# Side-chain swaps in a minibinder against a C1q domain-containing protein

The target was a C1q domain-containing protein from Electrophorus.

Target sequence: HWKRNELRNTKAEMKTLQNESIVAFSAALVQSHEQKFGPVSASIPLVYRHVFTNVGNAYDPNTGNFRAPVRGVYQFMMHNLASASAVHPVSTLLMKNGQQVLMSYGFQVGPHFVTSSNGASLQLEAGDVVCVQLWENSTVFDSMNHHNTFSGHLLFTL

Starting binder sequence: EGKQFVVYFRFDKDGNLKRAIVAVVEGDDIKYVVFNKDSDDWDNDDVPDEVKEFIKEKFKENKPDKDDLAEVFKFN

Co-folded model of the target and the binder:
């Protein structure tokens, strides 16, 4: 009878761990109309306000911040688009706790649109904050077609 | 009414507070206002005095903790 109770407790613990491992978000920049972001002479936060998914509620569309709820390895992706410019690249920064982790960079002189993207798997502690900044003097453009996205999800806990 | 202001702080390479960026959210529109710590240019009509005073107080502290990475102000 003690083995049966131990098994039941182990199954309950497994179900709790599975539920705590459900963390995923995906969002786009604009909700209702076209907007060009930048250029600004300082890096500005991109607030992805049009939420496709926010399971686990770790992404805050009011600030643009993702806060890791548990220690683990997380995957993040950024996808950008803007009109080509002779002076302004299409570039964003993935930030962890206020420090740059990586950059997405695109630049093309011409009359077309330019895309850029980048991503990484990051080991995070609970409470770590990840967000996207538009690099200084860079531009992005978005519309109801949702050309610019920020997404992430927990791969596994540690 | 319905306006939201999100304040983000930026630091130099030595970890000192360098500037604040305010995302001014009104409906579906968002625009950005930059306040540099070493600038006297605080003449901006899009950012309320309450938000400006909050930023000025943080600049006096010079070493805000990481919980100050974003602060949300909502006005009804």
């Amino acid at each position: 009878h003690w083995k049966r109770n131990e098994l039941r407790n182990t199954k309950a613990e497994m179900k709790t761990l599975q539920n705590e491992s459900i963390v995923a978000f995906s969002a786009a920049l604009v909700q209702s109309h076209e907007q060009k972001f930048g250029p600004v002479s300082a890096s500005i936060p991109l607030v992805y306000r049009h939420v496709f998914t926010n399971v686990g509620n770790a992404y805050d569309p009011n600030t643009g911040n993702f806060r890791a709820p548990v220690r683990g390895v997380y995957q993040f992706m950024m996808h950008n688009l803007a009109s080509a410019s002779a002076v302004h690249p299409v570039s964003t920064l993935l930030m962890k706790n206020g420090q740059q982790v990586l950059m997405s960079y695109g630049f093309q002189v011409g009359p077309h649109f330019v895309t850029s993207s980048n991503g990484a798997s990051l080991q995070l502690e609970a409470g770590d904050v990840v967000c996207v900044q538009l690099w200084e003097n860079s531009t992005v453009f978005d519309s109801m077609n949702h050309h610019n996205t920020f997404s992430g999800h927990l791969l596994f806990t540690l | 009414e319905g306006k939201q202001f999100v304040v983000y702080f930026r630091f130099d390479k030595d970890g000192n507070l360098k500037r604040a960026i305010v995302a001014v959210v009104e409906g579906d529109d968002i625009k950005y206002v930059v306040f540099n710590k070493d600038s006297d240019d605080w003449d901006n009509d899009d950012v309320p005095d309450e938000v400006k005073e909050f930023i000025k107080e943080k600049f006096k502290e010079n070493k805000p903790d990481k919980d100050d990475l974003a602060e949300v102000f909502k006005f009804n």

All structures and outcomes described here were computed, and no affinity was measured.

Step 1. Y8→F + G27→A was predicted to weaken binding. On the binder's first strand, Y8 had rested against target P45 and T63 and hydrogen-bonded to the T63 backbone. Phenylalanine kept the packing and reached target V47, but had no hydroxyl for the bond. In a binder loop, A27 lost the backbone hydrogen bond that glycine had made to target R49. Either loss may have mattered, and the starting design remained the baseline.

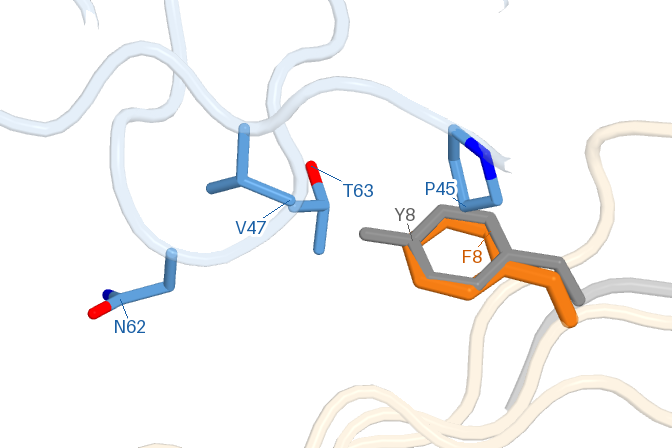
Y8→F is shown beside target P45, V47, N62 and T63, with the old side chain gray, the new one orange and target residues blue, as in all close-ups. Here and below, any dashes link polar atoms that lie close in one sampled model; some don't hold up in repeat predictions, and the text doesn't count them.

Step 2. With I21→L + I30→M + A70→L, the modelled interface deteriorated sharply. Binder I21, on the second strand, had covered target I44 and P45, the backbone of I30 had bonded to target Q35, and A70 had touched target T63. Altered shape or added bulk may have spoiled the fit, but the variant could not be placed reliably and no single swap could be blamed.

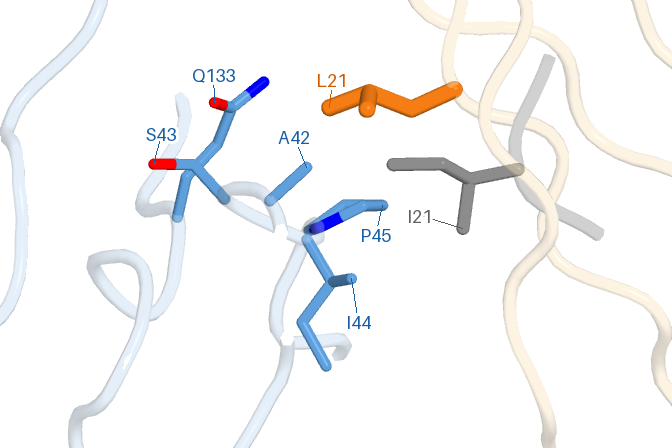
I21→L is shown with target A42, S43, I44, P45 and Q133.

Step 3. Q4→M + F11→L was predicted to strengthen binding and became the baseline. Both sites lay on the binder's first strand. M4 settled against target N62, which glutamine had only grazed. F11 had made no lasting contact, whereas L11 lay against target G98 and Q99 and formed a backbone-to-backbone hydrogen bond with G98. The binder also shifted, bringing its R10 to target S43, M95 and Q100, so the gain may have reflected the new seating as a whole.

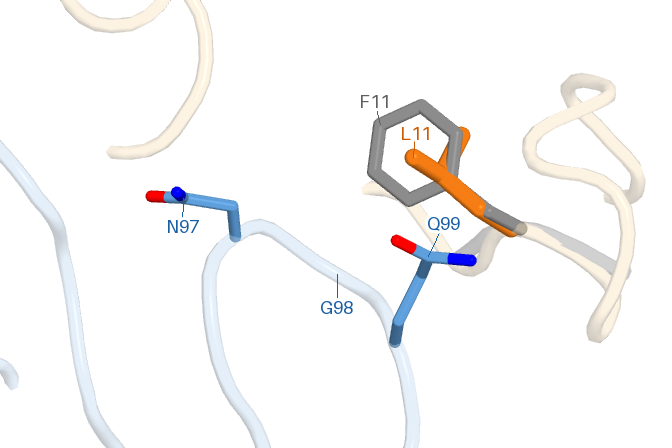
F11→L is shown near target N97, G98 and Q99, with the old binder laid onto the new pose.

Step 4. R10→K + Y32→T + L69→I was predicted to weaken binding severely, and left no dependable pose. Binder R10 had hydrogen-bonded to target S43 and Q100. Y32, on the third strand, had covered target I44 and P45 and bonded to the P45 backbone, while loop residue L69 had leaned on target N97 and V129. With all these sites disturbed together, the cause remained open.

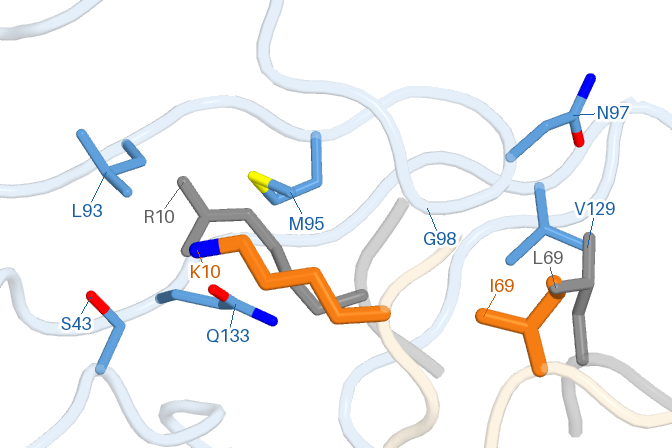
R10→K and L69→I are shown with target S43, L93, M95, N97, G98, V129 and Q133.

Step 5. The modelled interface improved with R10→N + V25→I, and both swaps were kept. The short, neutral amide of binder N10 bonded to the backbone of target S43, replacing arginine's longer reach. I25, like the valine before it, only brushed the target. Binder Y8, R19 and I21 regained packing on target T63, A42 and I44, respectively, although L11 lost its bond to target G98. A smaller residue at position 10 may have let the sheet sit closer.

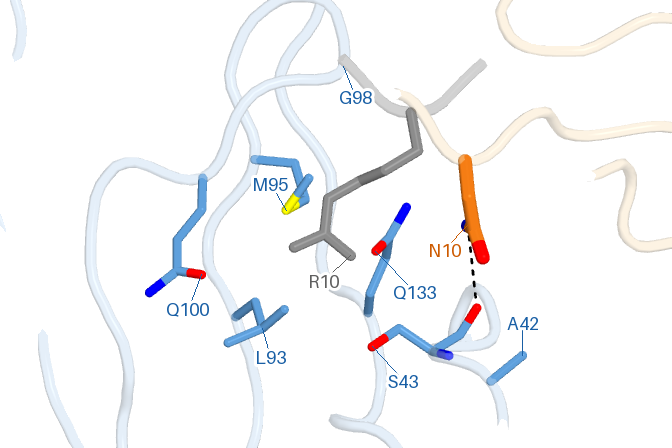
R10→N is shown among target A42, S43, L93, M95, G98, Q100 and Q133.

Step 6. V6→T + Y32→R was predicted to weaken binding, and the baseline stood. Binder T6 touched target T63 much as valine had. R32 preserved the bond to the target's P45 backbone and the contact with I44, but no longer packed on the proline. Binder I21 also left target I44, and D28 and D29 lost their bonds to target S32 and H33. Thinner cover of the nonpolar I44–P45 patch was one plausible cost.

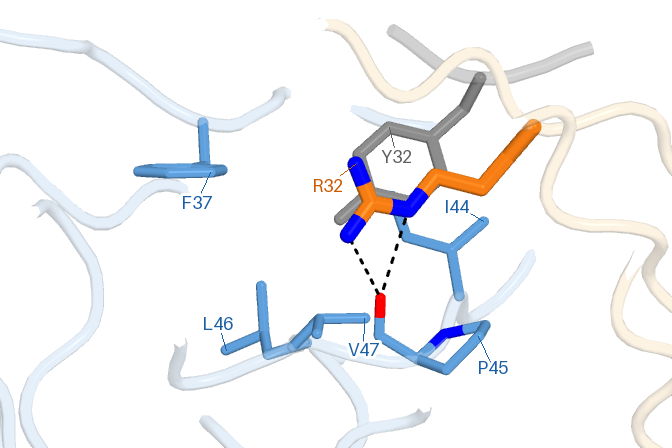
Y32→R is shown with target F37, I44, P45, L46 and V47.

Step 7. A23→L + D65→S improved the modelled interface and was carried forward. On the binder's second strand, A23 had made no stable contact, but the longer leucine reached target P45. Loop position 65 stayed clear of the target either way. Binder N10 gained a bond to target Q133, and L11 recovered its bond to target G98. Added nonpolar contact with the proline was the likeliest explanation, though an indirect effect of S65 could not be excluded.

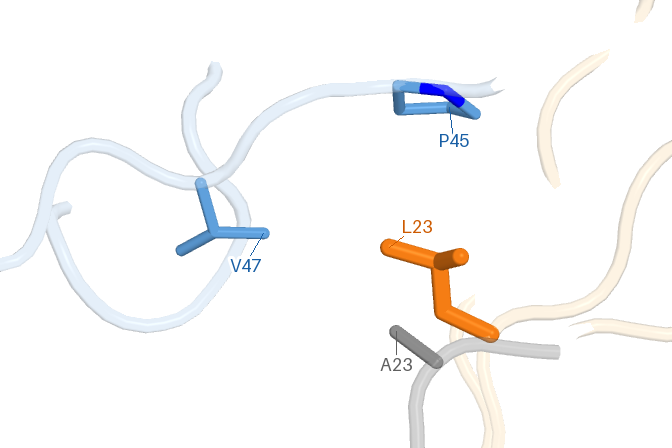
A23→L is shown beside target P45 and V47.

Step 8. V34→I + A70→T left predicted binding essentially unchanged, so neither swap was adopted. Binder I34 met target A42 as valine had. On the fourth strand, T70 packed against target T63 and hydrogen-bonded to N65, which alanine had scarcely reached. Losses elsewhere, including the contact of binder M4 with target N62 and of Y32 with target V40, may have offset these gains.

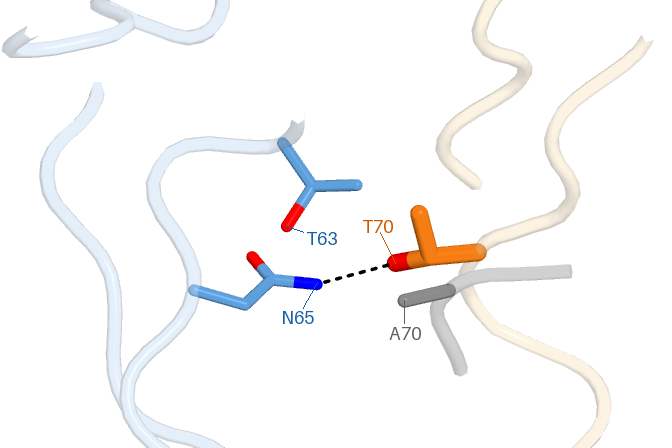
A70→T is shown beside target T63 and N65.

Step 9. Y8→D + G27→Q made the modelled interface deteriorate badly, with no trustworthy placement of the binder. Its Y8 had lain on target P45 and bonded to the T63 backbone, and G27 had bonded to target R49. Aspartate may have brought a poorly compensated charge to the proline, or the loop may have needed glycine's backbone freedom. As in step 1, the two positions could not be separated.

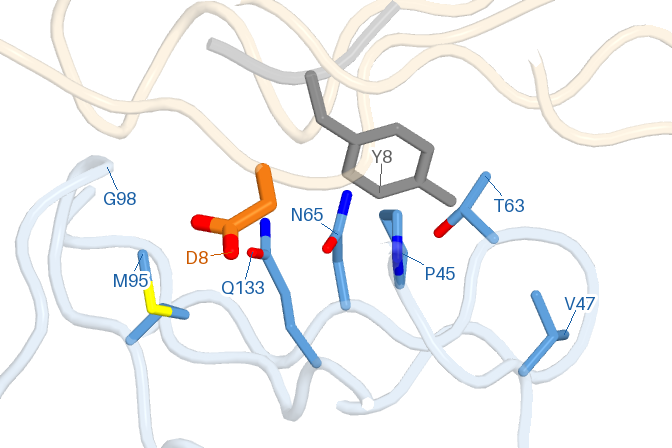
Y8→D is shown with target P45, V47, T63, N65, M95, G98 and Q133, with the variant laid onto the earlier design's pose.

Step 10. Y32→L + D67→W was predicted to weaken binding greatly. In this baseline, binder Y32 lay against target V40 and I44, and loop residue D67 just reached target R67. The swaps removed an aromatic ring from a nonpolar patch and put a bulky one in place of an acid near an arginine. Either could have been costly, but the pose was too uncertain to tell.

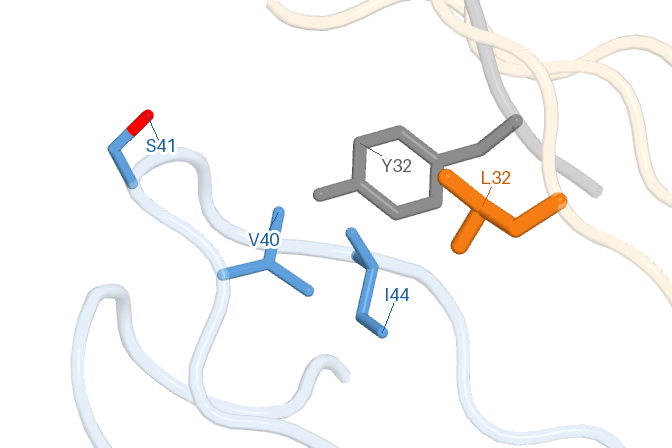
Y32→L is shown with target V40, S41 and I44.

Step 11. A large deterioration of the modelled interface followed Y32→I + A70→V. Binder I32 held on to target I44 but not V40, while V70 packed on target T63 and N65 without the hydroxyl that threonine had offered. Binder D67 gained a salt bridge to target R67, and D28 lost its bridge to target R49. These modest changes did not readily explain the size of the drop.

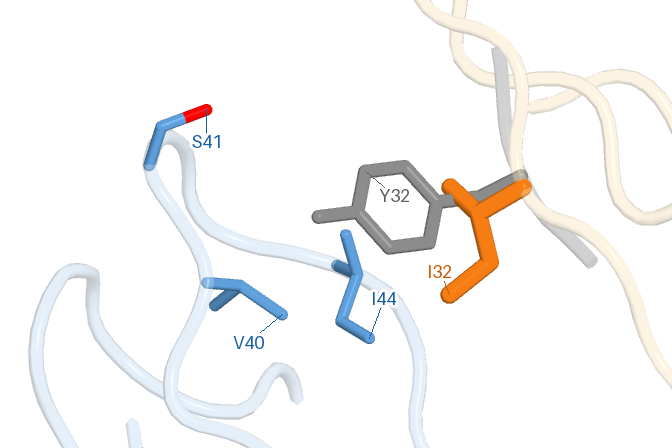
Y32→I is shown with target V40, S41 and I44.

Step 12. V34→I + K66→T was predicted to weaken binding markedly. From its binder loop, K66 had formed a salt bridge with target D128 and a backbone hydrogen bond to target R67. The short, uncharged threonine only touched target N97. Binder I34 loosened from target A42, and the bonds of N10 and L11 to target Q133 and G98 disappeared. Since V34→I had been part of a neutral pair in step 8, suspicion fell mainly on losing the lysine.

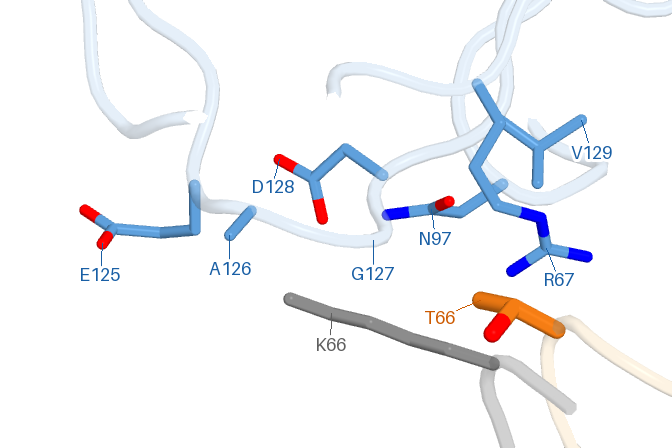
K66→T is shown with target R67, N97, E125, A126, G127, D128 and V129.

Step 13. Under L11→W + Y32→H + K66→G, the modelled interface deteriorated steeply. Binder W11 preserved leucine's contacts with target G98 and Q99, including the backbone bond. H32 kept target I44 but lost V40, and G66 had no persistent contact at all. The missing salt bridge to target D128 was again a reasonable suspect, although the other swaps may have contributed.

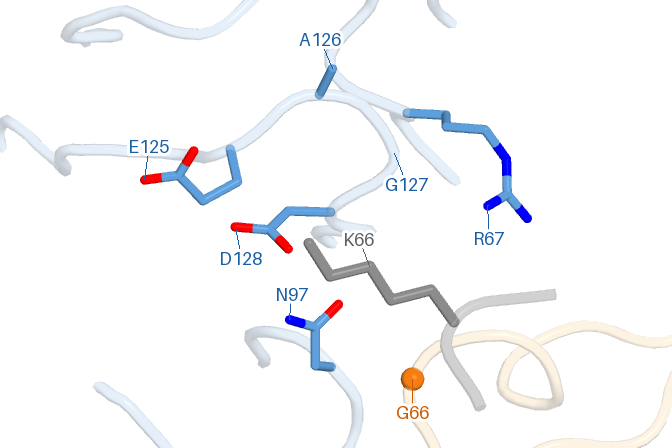
K66→G is shown with target R67, N97, E125, A126, G127 and D128.

Step 14. D28→E + Y32→S made no appreciable difference to predicted binding and was set aside. In its binder loop, E28 traded aspartate's salt bridge with target R49 for a hydrogen bond to target S32. The binder's new serine still touched target I44, though not V40, and N10 gained a bond to target S43. In this combination the tyrosine ring was dispensable, so lost bulk alone could not explain the earlier results at position 32.

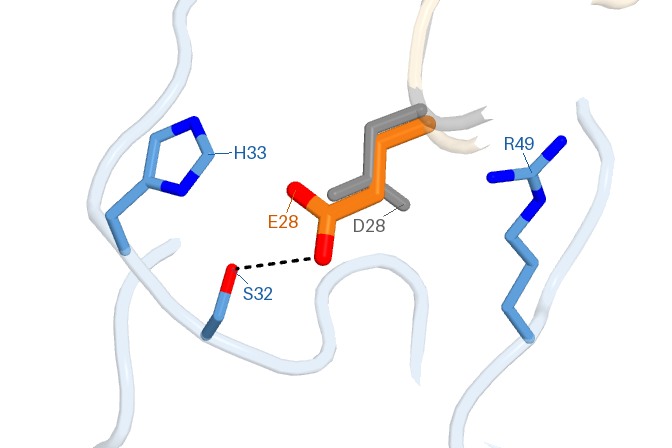
D28→E is shown with target S32, H33 and R49.

Step 15. V6→T + V34→M + K66→Q was predicted to weaken binding substantially. Binder T6 added a bond to the backbone of target N62, and position 34 moved its contact from target A42 to V40. Q66 hydrogen-bonded to target N97 but gave up D128, while binder N10 and L11 again lost their bonds to target Q133 and G98. A long, polar side chain apparently could not stand in for lysine's charge, though no step changed K66 alone.

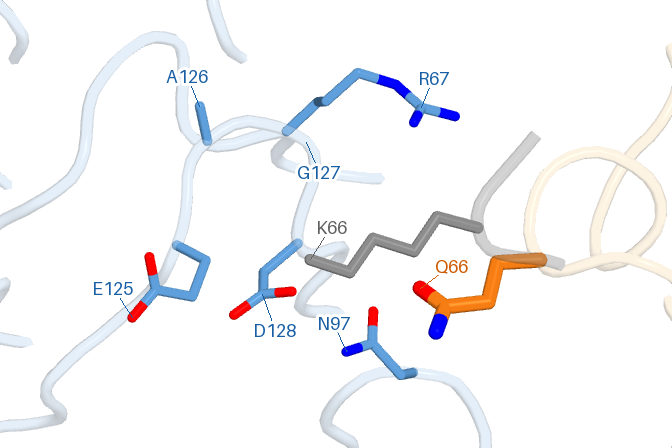
K66→Q is shown with target R67, N97, E125, A126, G127 and D128.

Step 16. The modelled interface deteriorated heavily with N10→H + I21→Q, and no credible pose emerged. Binder N10 had bonded to target Q133, and I21 had rested on target P45. Histidine may have fitted the polar site poorly, or glutamine may have been too polar a partner for the proline ring. The baseline from step 7 stayed in place.

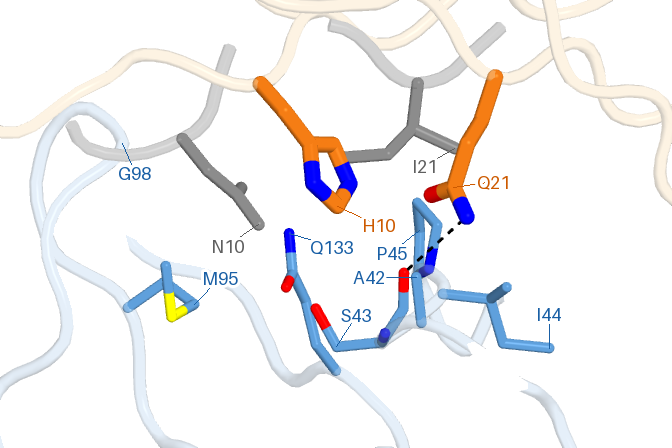
I21→Q and N10→H are shown with target A42, S43, I44, P45, M95, G98 and Q133.

Step 17. V6→Q + Y8→N + A70→T was predicted to strengthen binding and became the baseline. Binder N8 still packed on target P45 but lacked tyrosine's bond to the T63 backbone. Q6, its neighbour on the same face of the strand, now made that bond, which valine's side chain could not. T70 again packed on target T63 and bonded to N65, although L11 lost its bond to target G98. The swaps may have worked together, with the smaller N8 leaving room for glutamine.

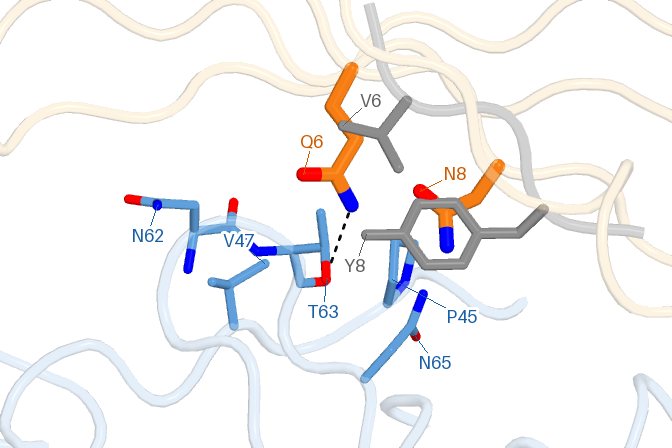
Y8→N and V6→Q are shown with target P45, V47, N62, T63 and N65.

Step 18. K13→R + Y32→L was predicted to weaken binding considerably and was dropped. In a binder loop, R13 made a backbone hydrogen bond to target Q99, which lysine had hardly touched. L32 packed on target V40 and I44 but could not supply the bond that tyrosine, in this baseline, made to the P45 backbone. Binder N10, G27 and D28 also lost bonds to target S43, R49 and S32, respectively. Extra nonpolar contact seemingly did not make up for these losses.

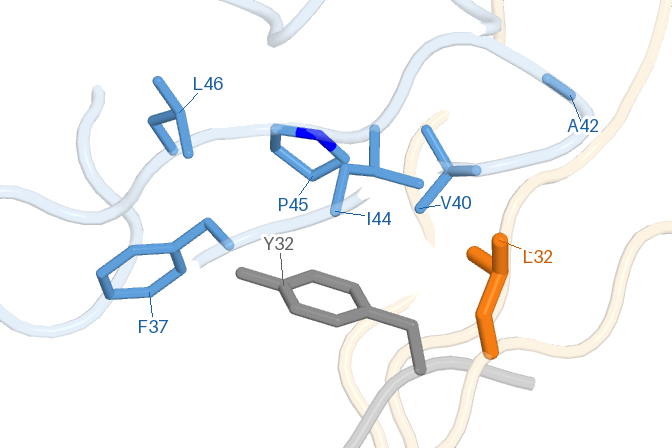
Y32→L is shown with target F37, V40, A42, I44, P45 and L46.

The best design overall was that of step 17. It carried Q4→M + V6→Q + Y8→N + R10→N + F11→L + A23→L + V25→I + D65→S + A70→T, and its confidently modelled interface was far better than that of the start.

Final binder sequence: EGKMFQVNFNLDKDGNLKRAIVLVIEGDDIKYVVFNKDSDDWDNDDVPDEVKEFIKEKFKENKPSKDDLTEVFKFN

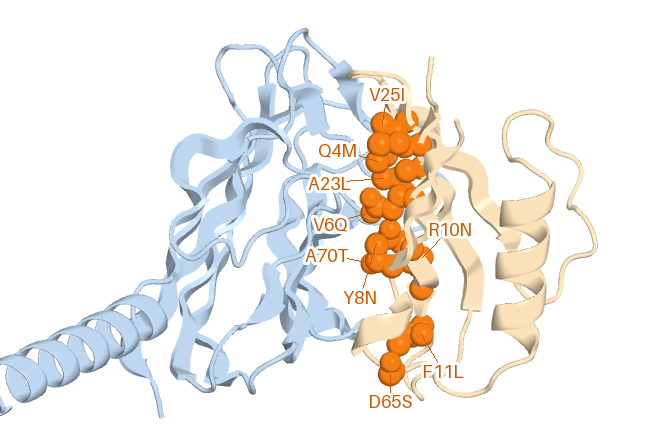
The whole final complex is shown with the target pale blue, the binder pale orange and the side chains that differ from the start as orange spheres.

The predictions favored a binder that covered the target's A42–P45 loop and surrounded it with polar contacts. Nonpolar I21, L23 and V34 supplied much of the cover, helped by N8, R19 and Y32. Small, neutral N10 suited target S43 and Q133, with L11 lying on target G98. Around target T63 and N65, the preferred side chains could both pack and hydrogen-bond, as Q6 and T70 did. At the edges, binder K66 and D67 paired with the opposite charges of target D128 and R67, while G27, D28 and D29 bonded to target R49, S32 and H33.

The predictions disfavored removing the positive charge at binder position 66, replacing G27 or I21, and putting an acid at position 8. Tyrosine was the safest choice at position 32, where only the variant with serine held level. Because every swap was made alongside others, these preferences remained inferences from combinations.